Biochemist: The target is an HTH gntR-type domain-containing protein from Eubacteriales: MIINFDSKEPIYFQIITYFKQQMVLGKLGLGEEVPSRRELATMLKVNANTVQRAYKEMEDMGMIQTVRNFPSTITTDEIIVQHIRKELIEDAVGKFIKAMEDINVTPAEIMKILGDKLVK

The starting antibody Fv, numbered sequentially along each chain, is: VH: EVQLQESGPSLVKPSQTLSLTCSVTGVSISNQEWNWIRKFPGNKFEYMGYINHKGSGRYNPSLKSRISFTRDTSKNQFYLKLNSVTTEDTATYYCAINAGFIWGAGTTVTVSS VL: DVVMTQSPVSLPVSLGDQASISCRSSQSLVYGNGNNSLHWFLQKPGQSPKLLIYKASERFSGVPDRFSGSGSGTDFTFKISRVEAEDLGVYFCFQILTSFWTFGGGTKLEIK

The predicted pose of the binder on its target:
Amino acid sequence: MIINFDSKEPIYFQIITYFKQQMVLGKLGLGEEVPSRRELATMLKVNANTVQRAYKEMEDMGMIQTVRNFPSTITTDEIIVQHIRKELIEDAVGKFIKAMEDINVTPAEIMKILGDKLVK
Amino acid sequence: EVQLQESGPSLVKPSQTLSLTCSVTGVSISNQEWNWIRKFPGNKFEYMGYINHKGSGRYNPSLKSRISFTRDTSKNQFYLKLNSVTTEDTATYYCAINAGFIWGAGTTVTVSS
Amino acid sequence: DVVMTQSPVSLPVSLGDQASISCRSSQSLVYGNGNNSLHWFLQKPGQSPKLLIYKASERFSGVPDRFSGSGSGTDFTFKISRVEAEDLGVYFCFQILTSFWTFGGGTKLEIK
């Protein structure tokens, strides 16, 4: 598991985003085992507390299941994965729309530009 | 140490509602997905469904609207109700968590007049 | 639904023999990362299922190395290199590729 961290977002948040993307892509399957907190911290060369925070937040979101002395596993609830996909799409679209509104691009112009870009 | 223990009646009459409890020690149920599985005579397992970390249930379509799951986080217990049972519901019922890494020992229910 | 077909139904062996159990699925169990959603457990009478192998080939902690799993896609094999008396019971494969798990029909390991 390799994550190319950037400096614009907290490390723990980038870990969560990576798991979300891998789950939506099917590269982390339902019920699949994930590294322990310590294993992941070693693999990513990040502080253990950072991984602990990421895992705790993923547990609270229902993305992973953790029981002491057993491997942590990806949720078996495919509805959670569907909601994550919708969330990722809506976040990206929302940021795009906000950026366009900030420079007064109209919805009609947005649709034309997207149509031209996606056909190429 | 995490332990799951199923409990409930061993005999239920046809058309009645089967009610089962999964009692949990060693982990809080409030953050866990919970699964009910049953094994029929002849070693045939059937996945019945799950309750997610927020308490919403999803059920195998084969059970249709006969089944519901609930929980009581203060008692650390997870419940199954199966309505309108027939002799075909005779099985050993299990609760399980963590993608099948942890199972209870099961409780056997016979549906008979 | 993913149909799991397990063979044989009954497997009589002598102590010290190798045992081999087949599990086949009606569709590929491969995740996007190449791992397989295929797991093996043992159940003895009156006991909870005990996971032995996960992701087709990974032994769970504390499982002796005489137990192994192999295969990918739709065809999987579980092996015991030298059967011991405590290995008696019924072996099952199952998958979690979708939210509704499905199971093989079981293989009863019998010691002569």
């Amino acid at each position: 598991m390799i994550i190319n961290f950037d400096s614009k977002e907290p490390i723990y948040f980038q870990i969560i985003t990576y798991f979300k993307q891998q789950m939506v892509l099917g590269k982390l399957g339902l019920g699949e085992e994930v590294p322990s907190r310590r294993e992941l911290a070693t693999m990513l060369k990040v502080n253990a507390n950072t991984v602990q925070r990421a895992y705790k937040e993923m547990e609270d979101m229902g993305m992973i299941q953790t029981v002491r002395n057993f491997p942590s596993t990806i949720t078996t609830d495919e509805i959670i994965v569907q909601h994550i996909r919708k969330e990722l799409i809506e976040d990206a679209v929302g940021k795009f729309i906000k950026a366009m509104e900030d420079i007064n691009v109209t919805p009609a112009e947005i649709m034309k530009i997207l149509g031209d870009k996606l056909v190429k | 140490e995490v332990q799951l223990q199923e409990s409930g009646p061993s005999l239920v009459k046809p058309s009645q509602t089967l009610s089962l409890t999964c009692s949990v020690t060693g982990v809080s149920i409030s953050n866990q997905e919970w699964n009910w599985i049953r094994k029929f005579p002849g070693n045939k397992f059937e996945y019945m469904g799950y309750i997610n970390h927020k308490g919403s249930g999803r059920y195998n379509p084969s059970l249709k609207s006969r089944i519901s799951f609930t929980r009581d986080t203060s008692k650390n217990q997870f419940y199954l109700k199966l309505n309108s049972v027939t002799t075909e519901d005779t099985a050993t019922y299990y609760c399980a968590i963590n993608a099948g890494f942890i199972w209870g020992a099961g409780t056997t229910v016979t549906v008979s007049s | 639904d993913v149909v799991m077909t397990q063979s044989p139904v009954s497997l009589p062996v002598s102590l010290g023999d190798q045992a081999s159990i087949s599990c086949r699925s009606s569709q590929s169990l491969v995740y996007g990362n190449g791992n397989n959603s295929l797991h093996w457990f043992l159940q003895k009478p009156g006991q909870s299922p005990k996971l032995l192998i996960y992701k087709a080939s990974e032994r769970f902690s504390g499982v002796p190395d005489r137990f192994s799993g192999s295969g990918s896609g739709t065809d999987f094999t579980f092996k015991i290199s030298r059967v011991e008396a405590e290995d008696l019971g019924v072996y099952f494969c199952f998958q979690i590729l979708t939210s509704f798990w499905t199971f093989g029909g079981g293989t009863k390991l019998e010691i002569k």

Structural biologist: Every structure and every change in binding here is predicted, not measured.

Biochemist: What does VL Y31D do?

Structural biologist: The tyrosine rests against target G29 and E32 and hydrogen-bonds to the L30 backbone. The variant is predicted to bind far more weakly, with no reliable pose. Aspartate probably sacrifices the ring's packing while putting negative charge beside E32.

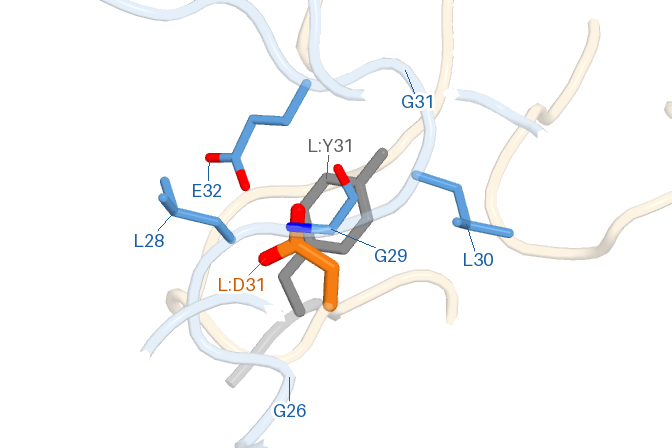
VL Y31D overlaid on the earlier pose near target G29, L30 and E32, with the old side chain gray, the new orange and the target blue. Each close-up shows one of several predicted models, with close polar atoms joined by dashes; the text counts only contacts that most of the models share.

Biochemist: And VH E33Q + VL F60I + VL I96F?

Structural biologist: VH E33 hydrogen-bonds to target Q65, T75 and T76; VL F60 touches target F70, and VL I96 target L30 and T76. The predicted effect is negative. Glutamine keeps a bond to T76 but loses Q65 and T75, and isoleucine leaves F70. Either loss could outweigh phenylalanine's added contact with target G31.

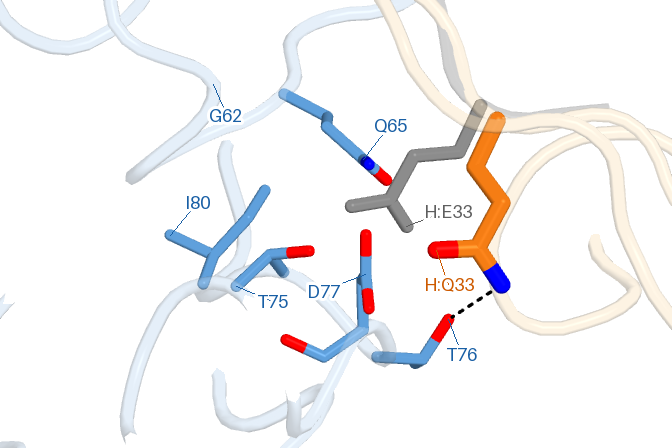
VH E33Q with target Q65, T75, T76 and D77.

Biochemist: What about VH Y50T + VH A99F + VL G32L?

Structural biologist: Respectively, they hydrogen-bond to target D77, lie against G31 and T73, and bond backbone to backbone with G26. The calculation strongly disfavors this variant and finds no dependable pose. Bulk replacing two small residues may crowd the interface, though no change is isolated.

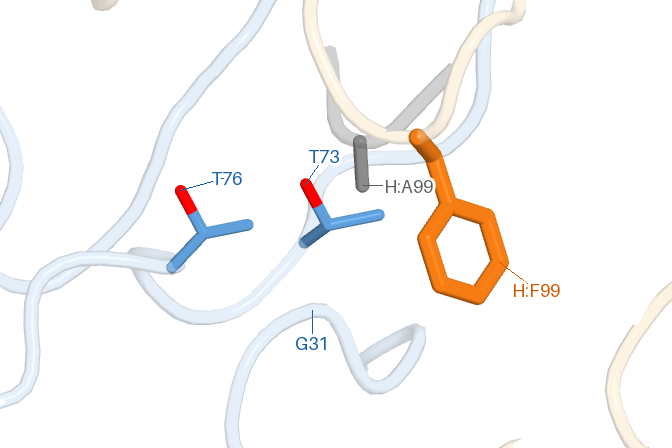
VH A99F with target G31, T73 and T76.

Biochemist: And VH Y50L alone?

Structural biologist: The tyrosine both packs against and hydrogen-bonds to target D77. Leucine is predicted to improve binding, giving a new working design. It keeps the packing, while VH R58 switches its salt bridge from target E78 to D77. The smaller side chain may make room for that pairing.

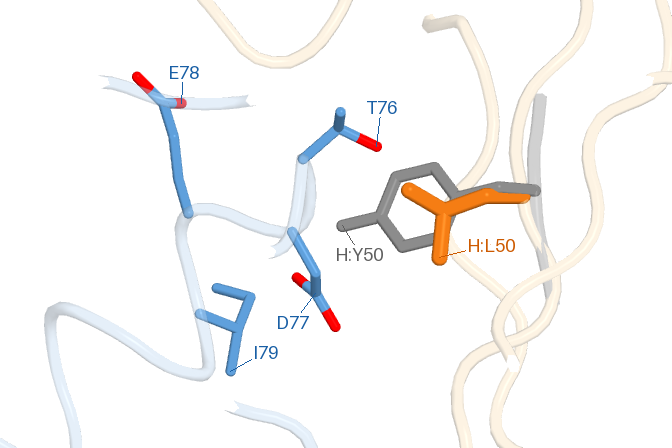
VH Y50L with target T76, D77, E78 and I79.

Biochemist: Next, VH N98H + VL N33D + VL K55N?

Structural biologist: VH N98 hydrogen-bonds to target P71 and T73, VL N33 to target K27 and E32, and VL K55 pairs with target E33. Much weaker binding is expected, and the pose is uncertain. Adding an acid and removing a base near two target glutamates is a plausible cause.

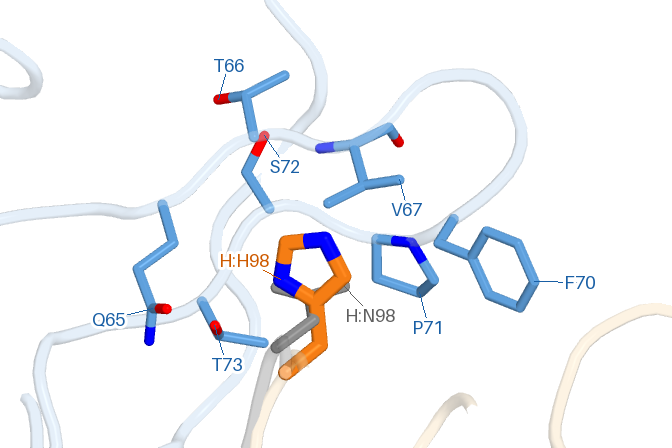
VH N98H overlaid on the earlier pose near target V67, P71 and T73.

Biochemist: How about VH L50Y + VL Y54R + VL T98V?

Structural biologist: The leucine touches target D77, the tyrosine target E33, and the threonine grazes target L30 and E78. Predicted binding is essentially unchanged, so the working design stays. The new arginine forms a salt bridge with target E33, but VH R58 loses its bridge to D77. These may cancel.

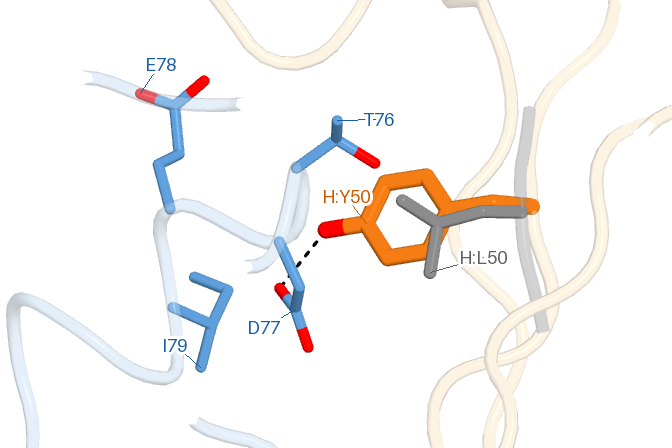
VH L50Y with target T76, D77, E78 and I79.

Biochemist: And VH L50T + VL S99N?

Structural biologist: The leucine covers target D77; the serine hydrogen-bonds to the target backbone at T76 and E78. Together the changes are predicted to impair binding severely. Threonine no longer reaches D77, and asparagine touches target L30 and E78 without those bonds. Both losses probably matter.

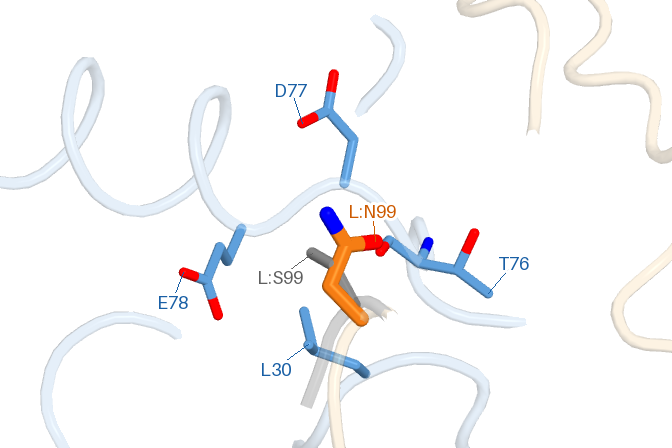
VL S99N with target L30, T76, D77 and E78.

Biochemist: What does VH N98D do?

Structural biologist: Asparagine meets target V67 and hydrogen-bonds to T73 and the P71 backbone. The variant is expected to be a weaker binder. Aspartate only brushes the target, likely because it cannot donate a hydrogen bond to the P71 carbonyl and its charge is costly to bury.

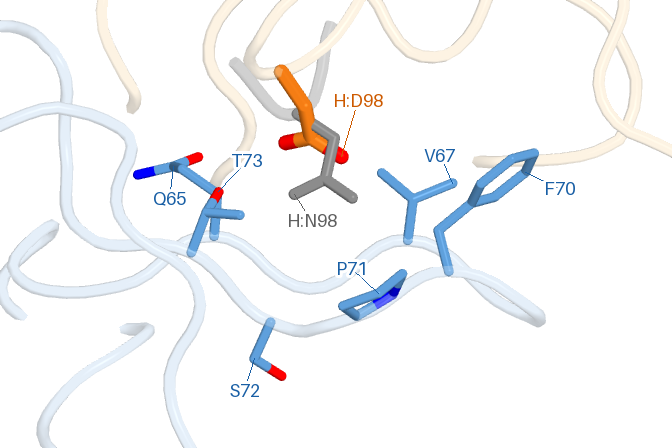
VH N98D with target V67, P71 and T73.

Biochemist: And VH N52D + VH R58F + VL Y54G?

Structural biologist: VH N52 hydrogen-bonds to target D77, VH R58 pairs with the same aspartate, and VL Y54 leans on target E33. This is disfavored by the calculation. Phenylalanine retains contact with target I79, but D77 loses both polar partners and faces a new acid, suggesting repulsion. Glycine makes no lasting contact.

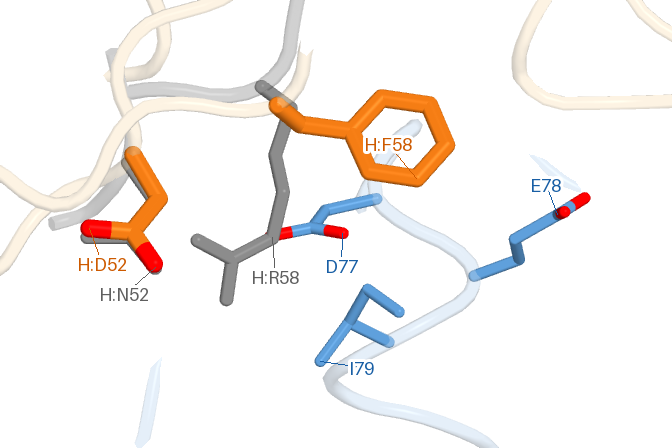
VH R58F + VH N52D with target D77, E78 and I79.

Biochemist: What about VH E33Q + VL Y31A?

Structural biologist: The glutamate bonds to target Q65, T75 and T76, and the tyrosine spans target G29, L30 and E32. Binding is predicted to weaken. Glutamine preserves those bonds this time, whereas alanine hardly reaches the target. The missing ring is the likelier cause, though contacts around VH N98 also shift.

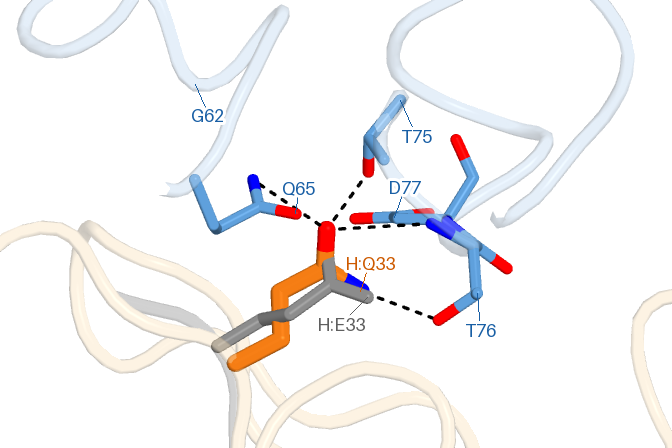
VH E33Q with target Q65, T75 and T76.

Biochemist: Then VH H53Y + VH F101R + VL N35R?

Structural biologist: The histidine sits against target M61, G62 and I80, the phenylalanine against P71 and T73, and the asparagine bonds to E32. This variant is predicted to bind more tightly and becomes the working design. Tyrosine extends to target D60, VH R101 pairs with target E33, and VL R35 with target E32. Broader packing and complementary charge could both help.

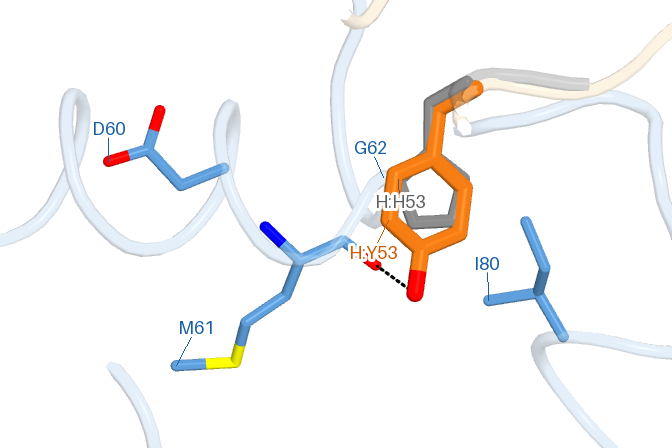
VH H53Y with target D60, M61, G62 and I80.

Biochemist: And VH N98Y + VH I102M + VL R35G?

Structural biologist: VH N98 bonds to target P71 and T73, VH I102 touches target V67 and F70, and VL R35 engages target K27 and E32. The predicted effect is neutral, so nothing carries forward. Tyrosine keeps the P71 bond and reaches F70, methionine packs like isoleucine, and glycine loses contact. Either added packing compensates or the arginine contributes little.

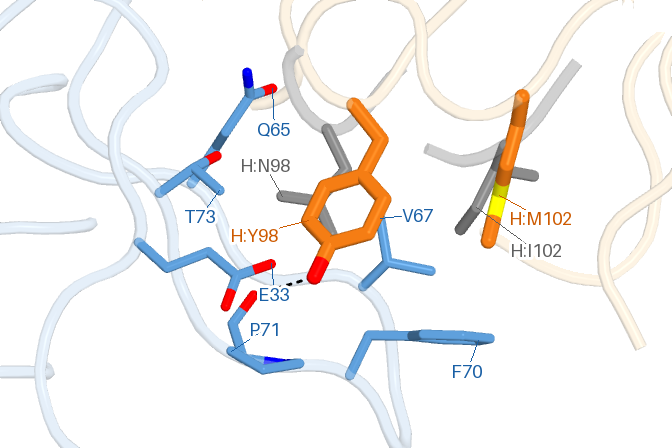
VH N98Y + VH I102M with target V67, F70, P71 and T73.

Biochemist: What about VL R35Y alone?

Structural biologist: The arginine bonds to the target K27 backbone and pairs with E32. Predicted binding stays about level, and arginine is retained. Tyrosine makes no persistent contact, so that salt bridge looks dispensable. The earlier gain may owe more to VH H53Y or VH F101R.

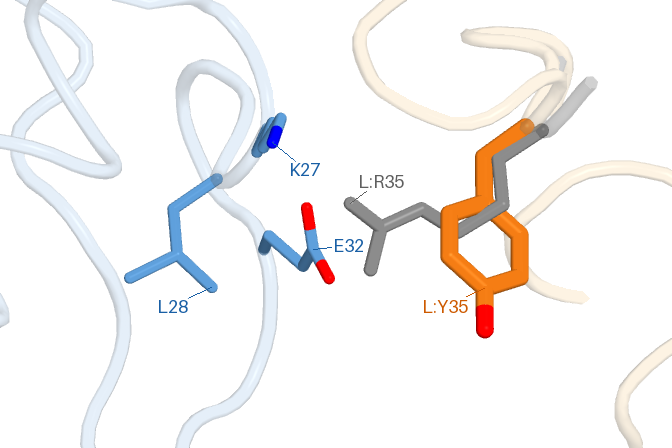
VL R35Y with target K27, L28 and E32.

Biochemist: And VH G26Q + VL Y54N?

Structural biologist: The glycine grazes target R68; the tyrosine touches and hydrogen-bonds to target E33. The predicted effect is positive, and both changes enter the working design. Glutamine has no stable contact and asparagine scarcely meets E33. VH A99 regains target T73 and VH E33 adds a bond to target Q65, but the contacts offer no clear explanation.

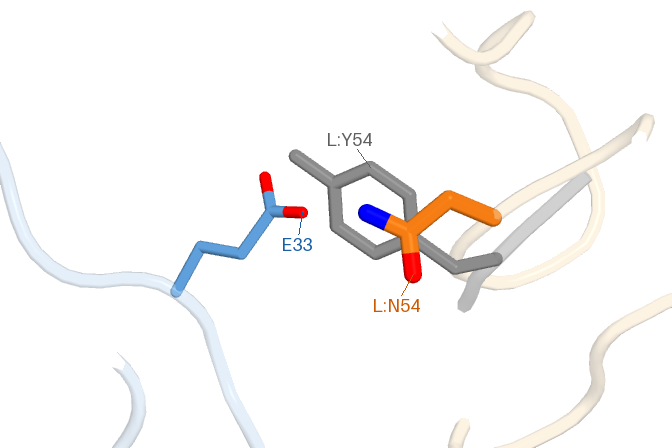
VL Y54N with target E33.

Biochemist: How does VH L50M + VH Y53M fare?

Structural biologist: The leucine contacts target D77, and the tyrosine D60, M61, G62 and I80. No real difference in binding is predicted, so the working design stands. VH M50 covers target T76 and D77, while VH M53 shifts to G62, I64 and Q65. Flexible nonpolar chains apparently supply comparable packing.

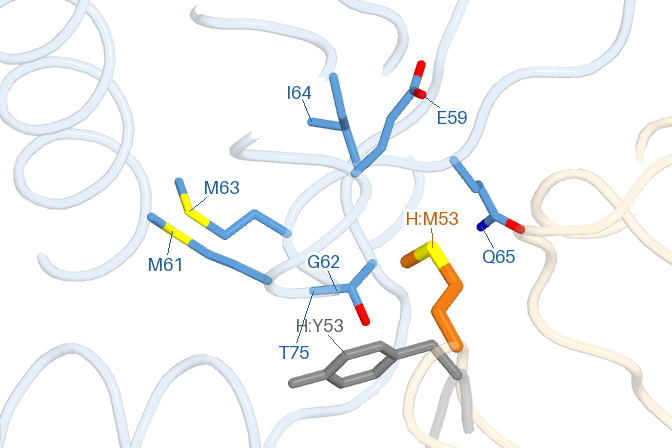
VH Y53M with target G62, I64 and Q65.

Biochemist: And VH N35T + VL G32K + VL S37R?

Structural biologist: The asparagine brushes target T76, the glycine bonds to the target G26 backbone, and the serine has no regular partner. The combination is predicted to impair binding. Arginine gains a salt bridge to target E32, but lysine loses the G26 bond, threonine makes no steady contact, and VH A99 and VL I96 lose some packing. The added bulk may disturb the fit.

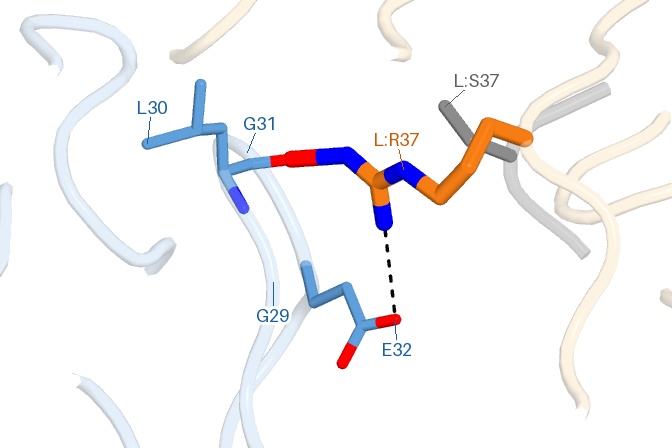
VL S37R with target G29, L30, G31 and E32.

Biochemist: Which design comes out best?

Structural biologist: The one carrying VH G26Q + VH Y50L + VH H53Y + VH F101R + VL N35R + VL Y54N. It has a confidently modelled interface and is predicted to bind far more tightly than the start: VH: EVQLQESGPSLVKPSQTLSLTCSVTQVSISNQEWNWIRKFPGNKFEYMGLINYKGSGRYNPSLKSRISFTRDTSKNQFYLKLNSVTTEDTATYYCAINAGRIWGAGTTVTVSS VL: DVVMTQSPVSLPVSLGDQASISCRSSQSLVYGNGRNSLHWFLQKPGQSPKLLINKASERFSGVPDRFSGSGSGTDFTFKISRVEAEDLGVYFCFQILTSFWTFGGGTKLEIK

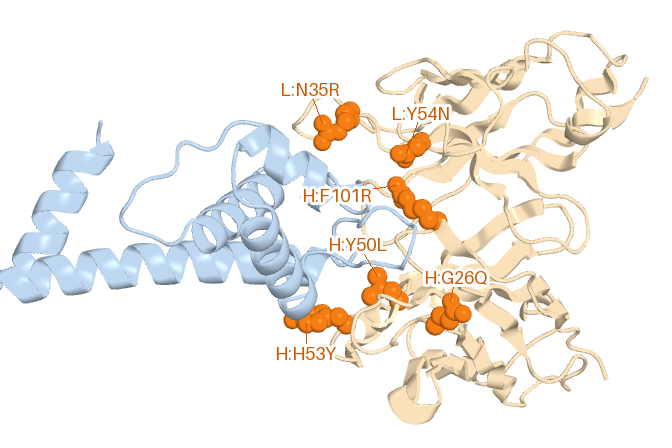
The final complex, with the target pale blue, the binder pale orange and the changed side chains as orange spheres.

Biochemist: What does this target want from a binder?

Structural biologist: The predictions favor complementary partners for its acidic loops: VH N52 and VH R58 at target D77, and VH R101 at target E33. Extra salt bridges to target E32 bring no evident benefit.

For packing, they favor tyrosine at VL 31, leucine or methionine at VH 50, and tyrosine or methionine at VH 53. VH 98 suits a neutral hydrogen-bond donor facing target P71, with a nonpolar VH 102 against V67 and F70. The best design also keeps VH E33 bonded to target Q65, T75 and T76, and small residues at VL 32, VL 99 and VH 99.

They argue against aspartate at VL 31 or VH 98. Less certainly, since these changes come in combinations, they discourage new acids at VH 52 or VL 33, threonine at VH 50, and bulk where the binder closely approaches the target backbone.